Side-chain replacements in a minibinder for ATP synthase subunit F

The target is subunit F of an ATP synthase from Thermoproteota.

Target sequence: MAARRVVVVADTYTVYAFRLLGVEGYSVNSPREAARVVESLIPREDVGLVLLSAEYFDEAREAVDRFRRARSDAVIARLPTVREPGRPMDVQRELLRALGMG

Starting binder sequence: MDLASFLLFIYALALPLLRGVEQVKALVRRRRAKGRPSRKLLRLAIAIAEEANEIARRAVKITGLGDESVRRRLEENEEFIEELKRELRRQ

The site combines a largely nonpolar helical face of the target, running from Tyr13 to Leu21, with neighbouring strands, loops and a helix near the C-terminus. The binder meets it with two helices. Every structure and outcome here is a computed prediction, with no laboratory measurement behind it. Each candidate is made from, and compared with, the parent sequence, meaning the best binder so far.

1. Glu51Thr leaves the modelled interaction about the same. In the binder's second helix, glutamate lies against target Arg4, whereas threonine meets target Val6 in a shifted pose. The exchange brings no clear benefit and is not kept.

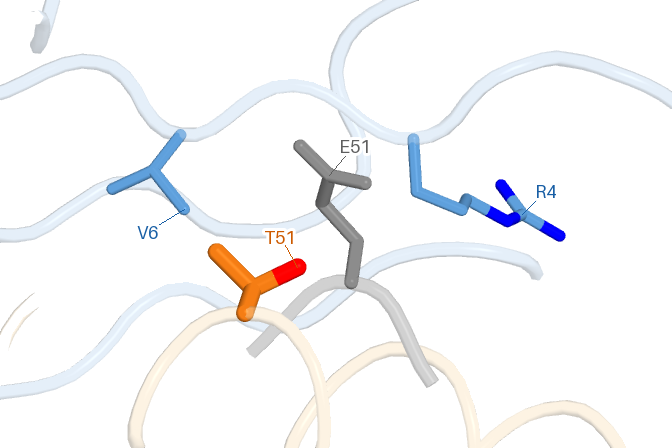
Glu51Thr near target Arg4 and Val6, with the old side chain gray, the new one orange and target residues blue. In every panel, a dashed line is a polar contact in that particular model; the discussion ignores those that don't recur across predictions.

2. With Arg58Tyr, the modelled interaction gets weaker. This second-helix arginine rests against target Leu21 and hydrogen-bonds to its backbone. The candidate cannot be placed reliably, perhaps because a rigid ring cannot reproduce arginine's flexible reach.

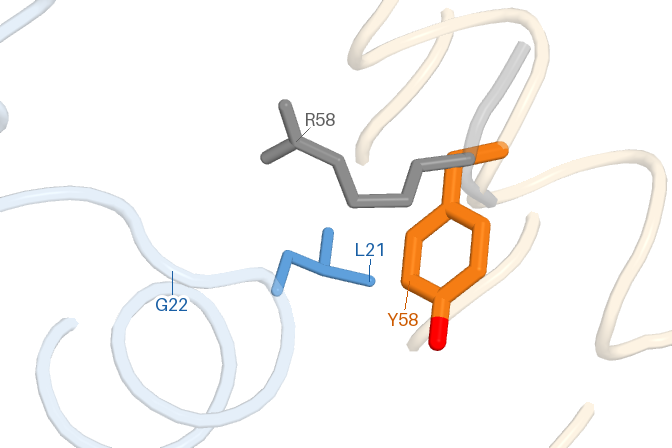
Arg58Tyr beside target Leu21 and Gly22.

3. Ile55Phe weakens the modelled interaction. Isoleucine, on the second helix, nestles among target Val6, Leu21 and Val23. Phenylalanine is also nonpolar but may be too bulky there, and no dependable pose emerges.

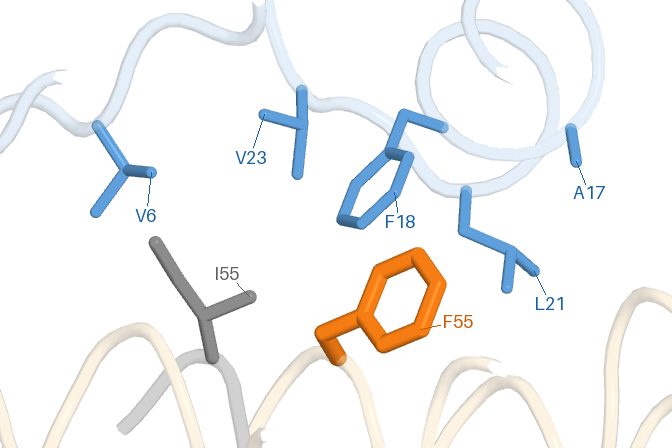
Ile55Phe among target Val6, Phe18, Leu21 and Val23.

4. Lys40Glu makes little difference to the modelled interaction. The second-helix lysine only grazes target Asp73, and glutamate finds no lasting partner as the pose shifts. Charge seems unimportant here in this parent sequence, which stays in place.

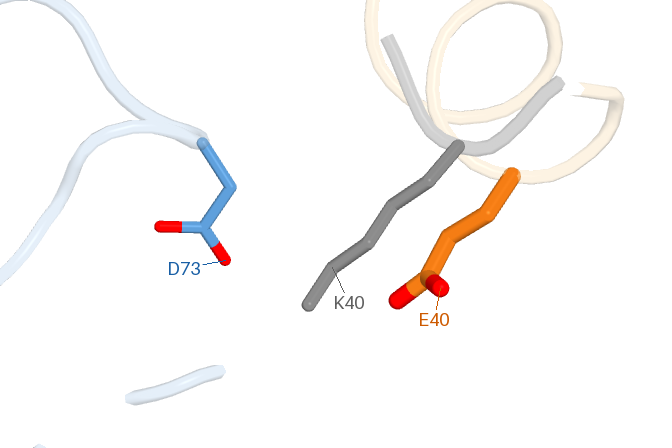
Lys40Glu near target Asp73.

5. When Leu8His, Leu13Tyr, Val24Ala and Glu51Asn are combined, the modelled interaction gets much weaker. In the parent sequence, binder Leu13 meets target Ala17, Phe18 and Leu21, and Glu51 meets target Arg4, while the other two contribute little contact. A larger, polar-tipped residue at 13 could disturb that nonpolar patch, but the pose is uncertain and no single replacement can be blamed.

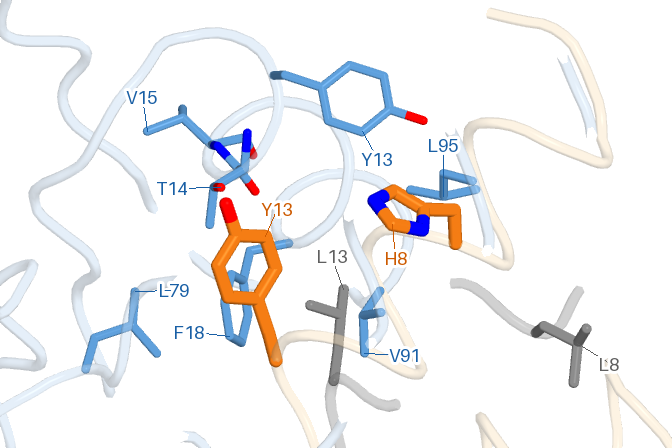
Leu13Tyr and Leu8His, laid onto the earlier design's pose, near target Tyr13, Thr14, Phe18 and Leu79.

6. Phe9Lys, Leu17Phe, Arg19Leu and Glu50Asp together give a weaker modelled interaction. No trustworthy pose remains. Binder Phe9 had been surrounded by target Tyr13, Thr14, Ala17, Val91 and Leu95, an unpromising place for a charge. The group also alters Leu17's contact with target Phe18 and shortens the acid paired with target Arg4, so the cause is unresolved.

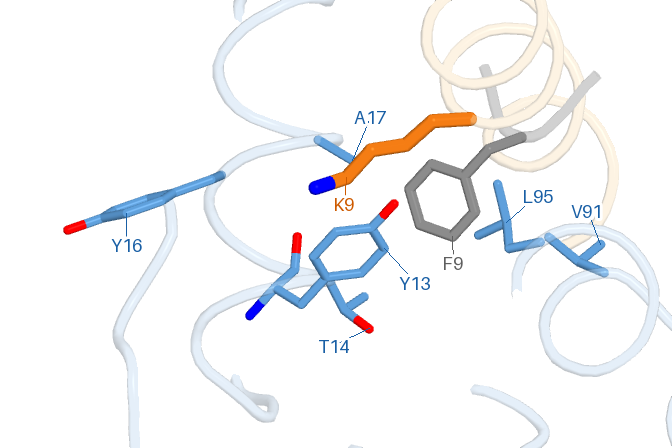
Phe9Lys, laid onto the earlier design's pose, among target Tyr13, Thr14, Ala17, Val91 and Leu95.

7. Under Leu17Tyr, the modelled interaction gets far weaker. The first-helix leucine lies against target Phe18, and the tyrosine candidate has no reliable placement. An aromatic ring may not fit, which would also agree with the preceding candidate's phenylalanine.

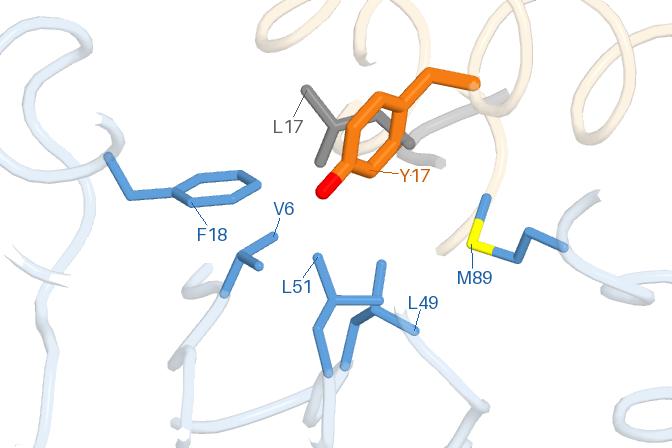
Leu17Tyr near target Phe18, Leu49 and Leu51.

8. Leu27Val makes the modelled interaction stronger. Leucine, on the first helix, has no persistent partner, whereas valine touches target Gln92 and Leu95. The pose shifts: binder Gln23 and Lys40 gain hydrogen bonds to the backbone of target Val91 and Ala98, respectively, while binder Leu13 and Pro16 lose some contacts. The shorter side chain plausibly lets the target's C-terminal helix settle closer. This becomes the parent sequence.

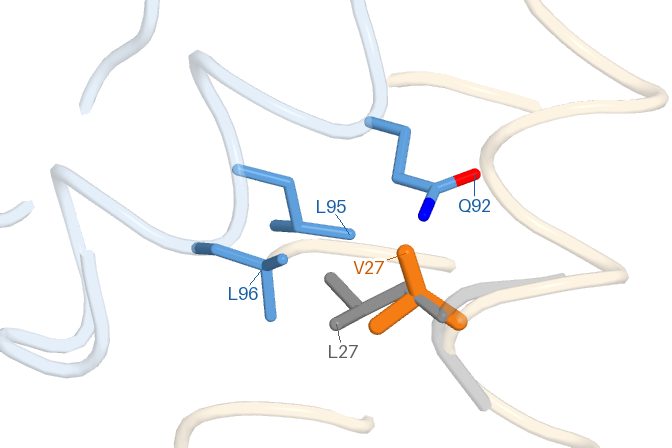
Leu27Val, with the old binder laid onto the new pose, beside target Gln92, Leu95 and Leu96.

9. Ile55Leu leaves the modelled interaction much weaker. Isoleucine now contacts target Phe18 as well as Val6, Leu21 and Val23, but its isomer yields no credible pose. Taken with the phenylalanine result, this suggests that shape matters here beyond size or hydrophobicity.

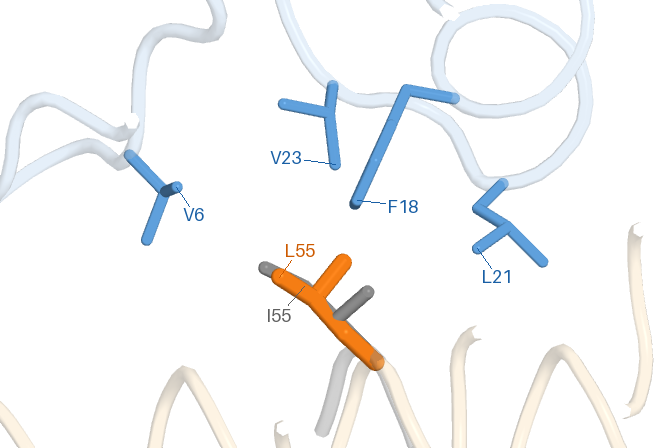
Ile55Leu among target Val6, Phe18, Leu21 and Val23.

10. The modelled interaction gets weaker with Arg58Thr. Threonine still touches target Leu21 but lacks the hydrogen bond to its backbone, probably because it is too short.

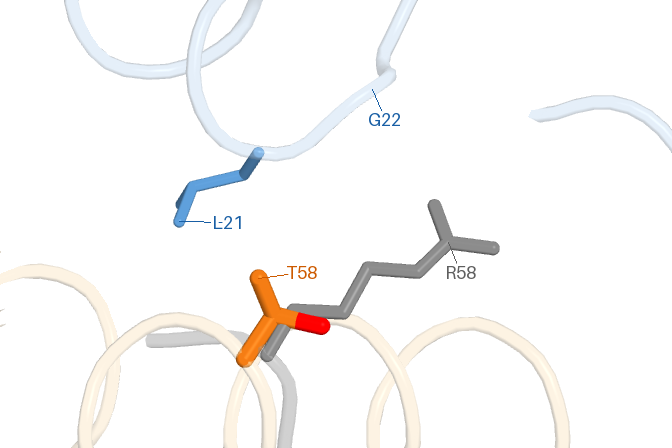
Arg58Thr beside target Leu21 and Gly22.

11. With Pro16Phe, the modelled interaction gets much stronger. Proline only brushes target Pro80 and Met89, whereas phenylalanine lies against both and reaches target Leu79. Binder Ile62 also picks up target Leu20, though a few contacts elsewhere lapse. The ring probably fills vacant nonpolar space, and removing proline may steady the first helix. The replacement is carried forward.

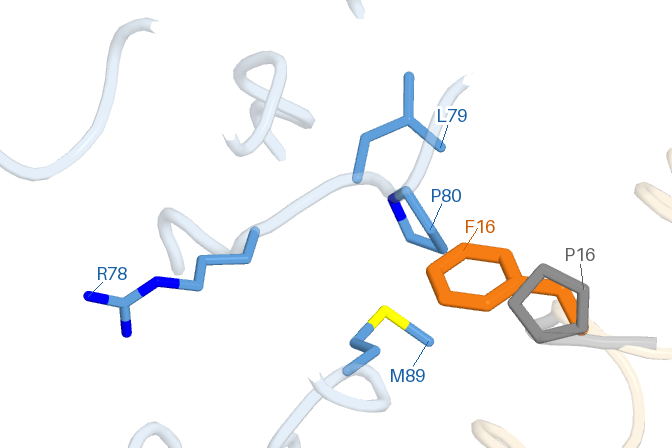
Pro16Phe beside target Leu79, Pro80 and Met89.

12. Leu41Phe sharply weakens the modelled interaction. Either residue at this second-helix position contacts target Leu99, but binder Gln23 and Lys40 lose their hydrogen bonds to the backbone of target Gln92 and Ala98. The larger ring may push that target helix out of position.

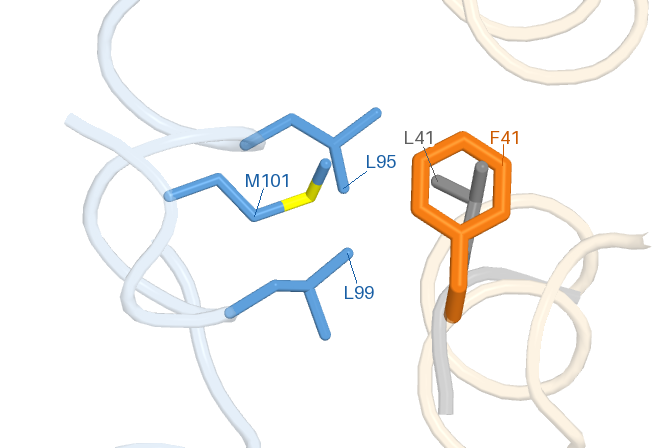
Leu41Phe near target Leu95, Leu99 and Met101.

13. After Ala47Asp, the modelled interaction is essentially unchanged. The second-helix alanine skims target Ala3. Aspartate lies against target Arg4 without forming a salt bridge, and binder Lys40 gains a hydrogen bond to the backbone of target Ser72. These additions bring no clear advantage, and alanine stays.

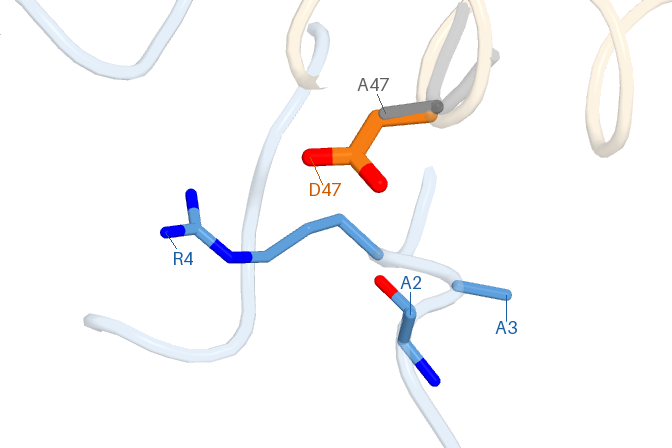
Ala47Asp near target Ala3 and Arg4.

14. Gly20Ile, Arg30Leu, Lys34Ser and Leu44Ile jointly strengthen the modelled interaction. Binder Ile20 rests on target Val91, which glycine scarcely reached, while Leu30 and Ser34 have no regular partners. Ile44 keeps target Asp73 but gives up Leu95 and Leu99, and Lys40 trades its hydrogen bond to target Ala98 for one to Ser72. Added nonpolar surface at 20 is a plausible but untested explanation. All four enter the parent sequence.

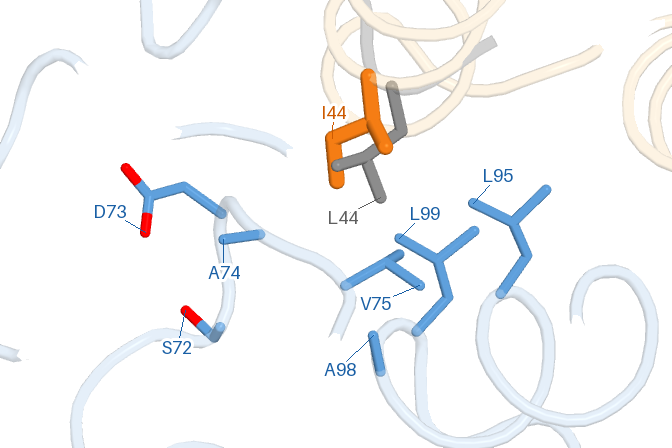
Leu44Ile near target Asp73, Leu95 and Leu99.

15. With Phe6Ala, Gln23Ala, Ala26Asn and Ala47Leu, the modelled interaction gets weaker. Binder Ala6 retains little of phenylalanine's contact with target Tyr13 and Ala17, and Ala23 cannot make glutamine's hydrogen bonds to the backbone of target Val91 and Gln92. Asn26 adds a hydrogen bond to target Gln92 and Leu47 still meets target Arg4, but Glu50's salt bridge to that arginine disappears. Any of these changes may contribute.

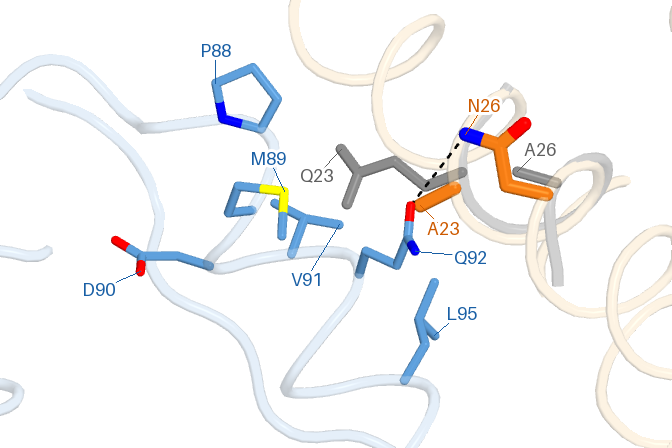
Gln23Ala and Ala26Asn near target Met89, Val91 and Gln92.

16. Arg58Phe produces a weaker modelled interaction. The ring preserves contact with target Leu21 but cannot hydrogen-bond to its backbone. Alongside tyrosine and threonine, this points to a need for a long hydrogen-bond donor.

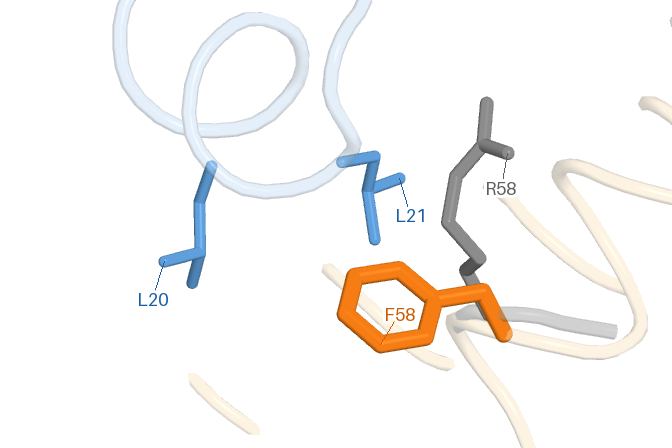
Arg58Phe beside target Leu20 and Leu21.

17. The modelled interaction holds roughly steady with Lys40Arg. Arginine keeps lysine's hydrogen bond to target Ser72 and adds bonds to the backbone of target Ser72 and Ala98, but leaves target Leu99. As with glutamate earlier, the position appears tolerant, and lysine is retained.

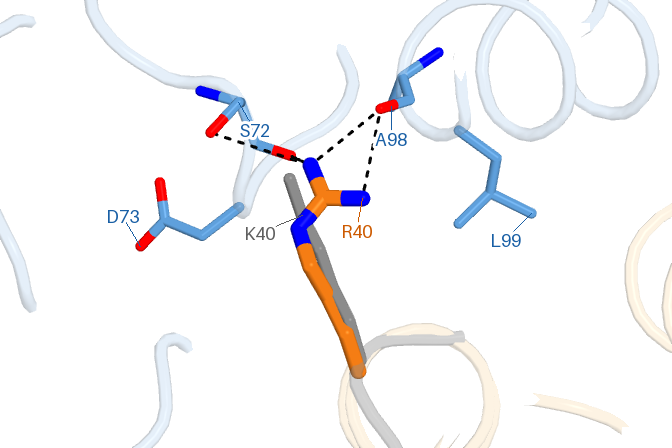
Lys40Arg near target Ser72, Ala98 and Leu99.

18. Combining Phe16Ile, Ile46Thr, Glu50Asp and Ala59Leu makes the modelled interaction far weaker. The candidate has no convincing pose. It removes the ring lying against target Leu51, Leu79 and Pro80, shortens the acid paired with target Arg4, and adds bulk beside target Leu21; binder Ile46 had only marginal contact. Loss of the ring is a likely contributor, though it is not isolated.

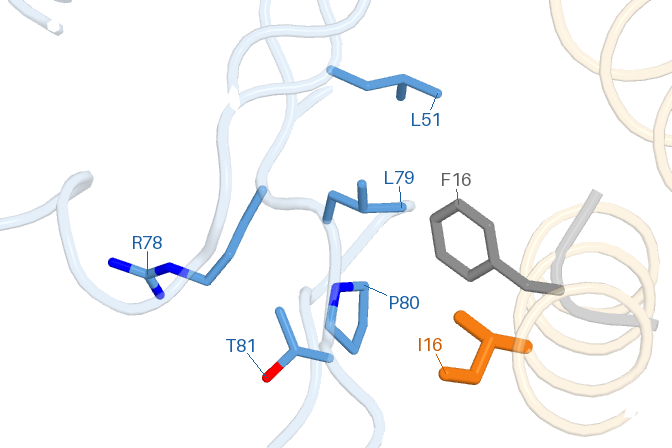
Phe16Ile near target Leu51, Leu79 and Pro80.

The best design is candidate 14, which carries Pro16Phe, Gly20Ile, Leu27Val, Arg30Leu, Lys34Ser and Leu44Ile. Its modelled interaction is much stronger than that of the starting binder, and its interface is predicted with confidence.

Final binder sequence: MDLASFLLFIYALALFLLRIVEQVKAVVRLRRASGRPSRKLLRIAIAIAEEANEIARRAVKITGLGDESVRRRLEENEEFIEELKRELRRQ

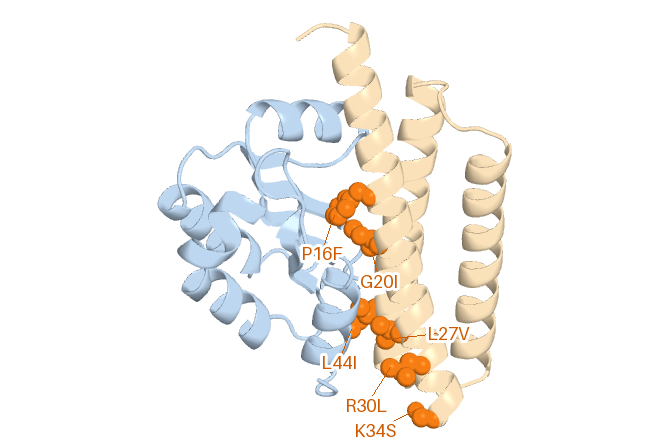
The whole final complex, with the target pale blue, the binder pale orange and side chains that differ from the start as orange spheres.

The predictions favor a broad nonpolar interface with closely fitted side chains. On the binder's first helix, they favor phenylalanine at 16 against target Leu51, Leu79 and Pro80, and compact valine at 27 against target Gln92 and Leu95. Binder Phe6, Phe9, Ile10 and Leu13 cover the target's helical face, and Ile20 meets target Val91, although none of these is tested alone. On the second helix, the predictions favor isoleucine at 55 among target Val6, Leu21 and Val23, and leucine at 41 against target Leu99.

Among polar contacts, the best supported is binder Arg58's hydrogen bond to the backbone of target Leu21. Gln23's bonds to the backbone of target Val91 and Gln92, and Glu50's salt bridge with target Arg4, also seem worth preserving, on evidence that is less direct. Binder positions 40, 47 and 51 tolerate the single replacements tried. The predictions argue against aromatic rings at binder positions 17, 41, 55 and 58, against leucine at 55, and against a short side chain at 58.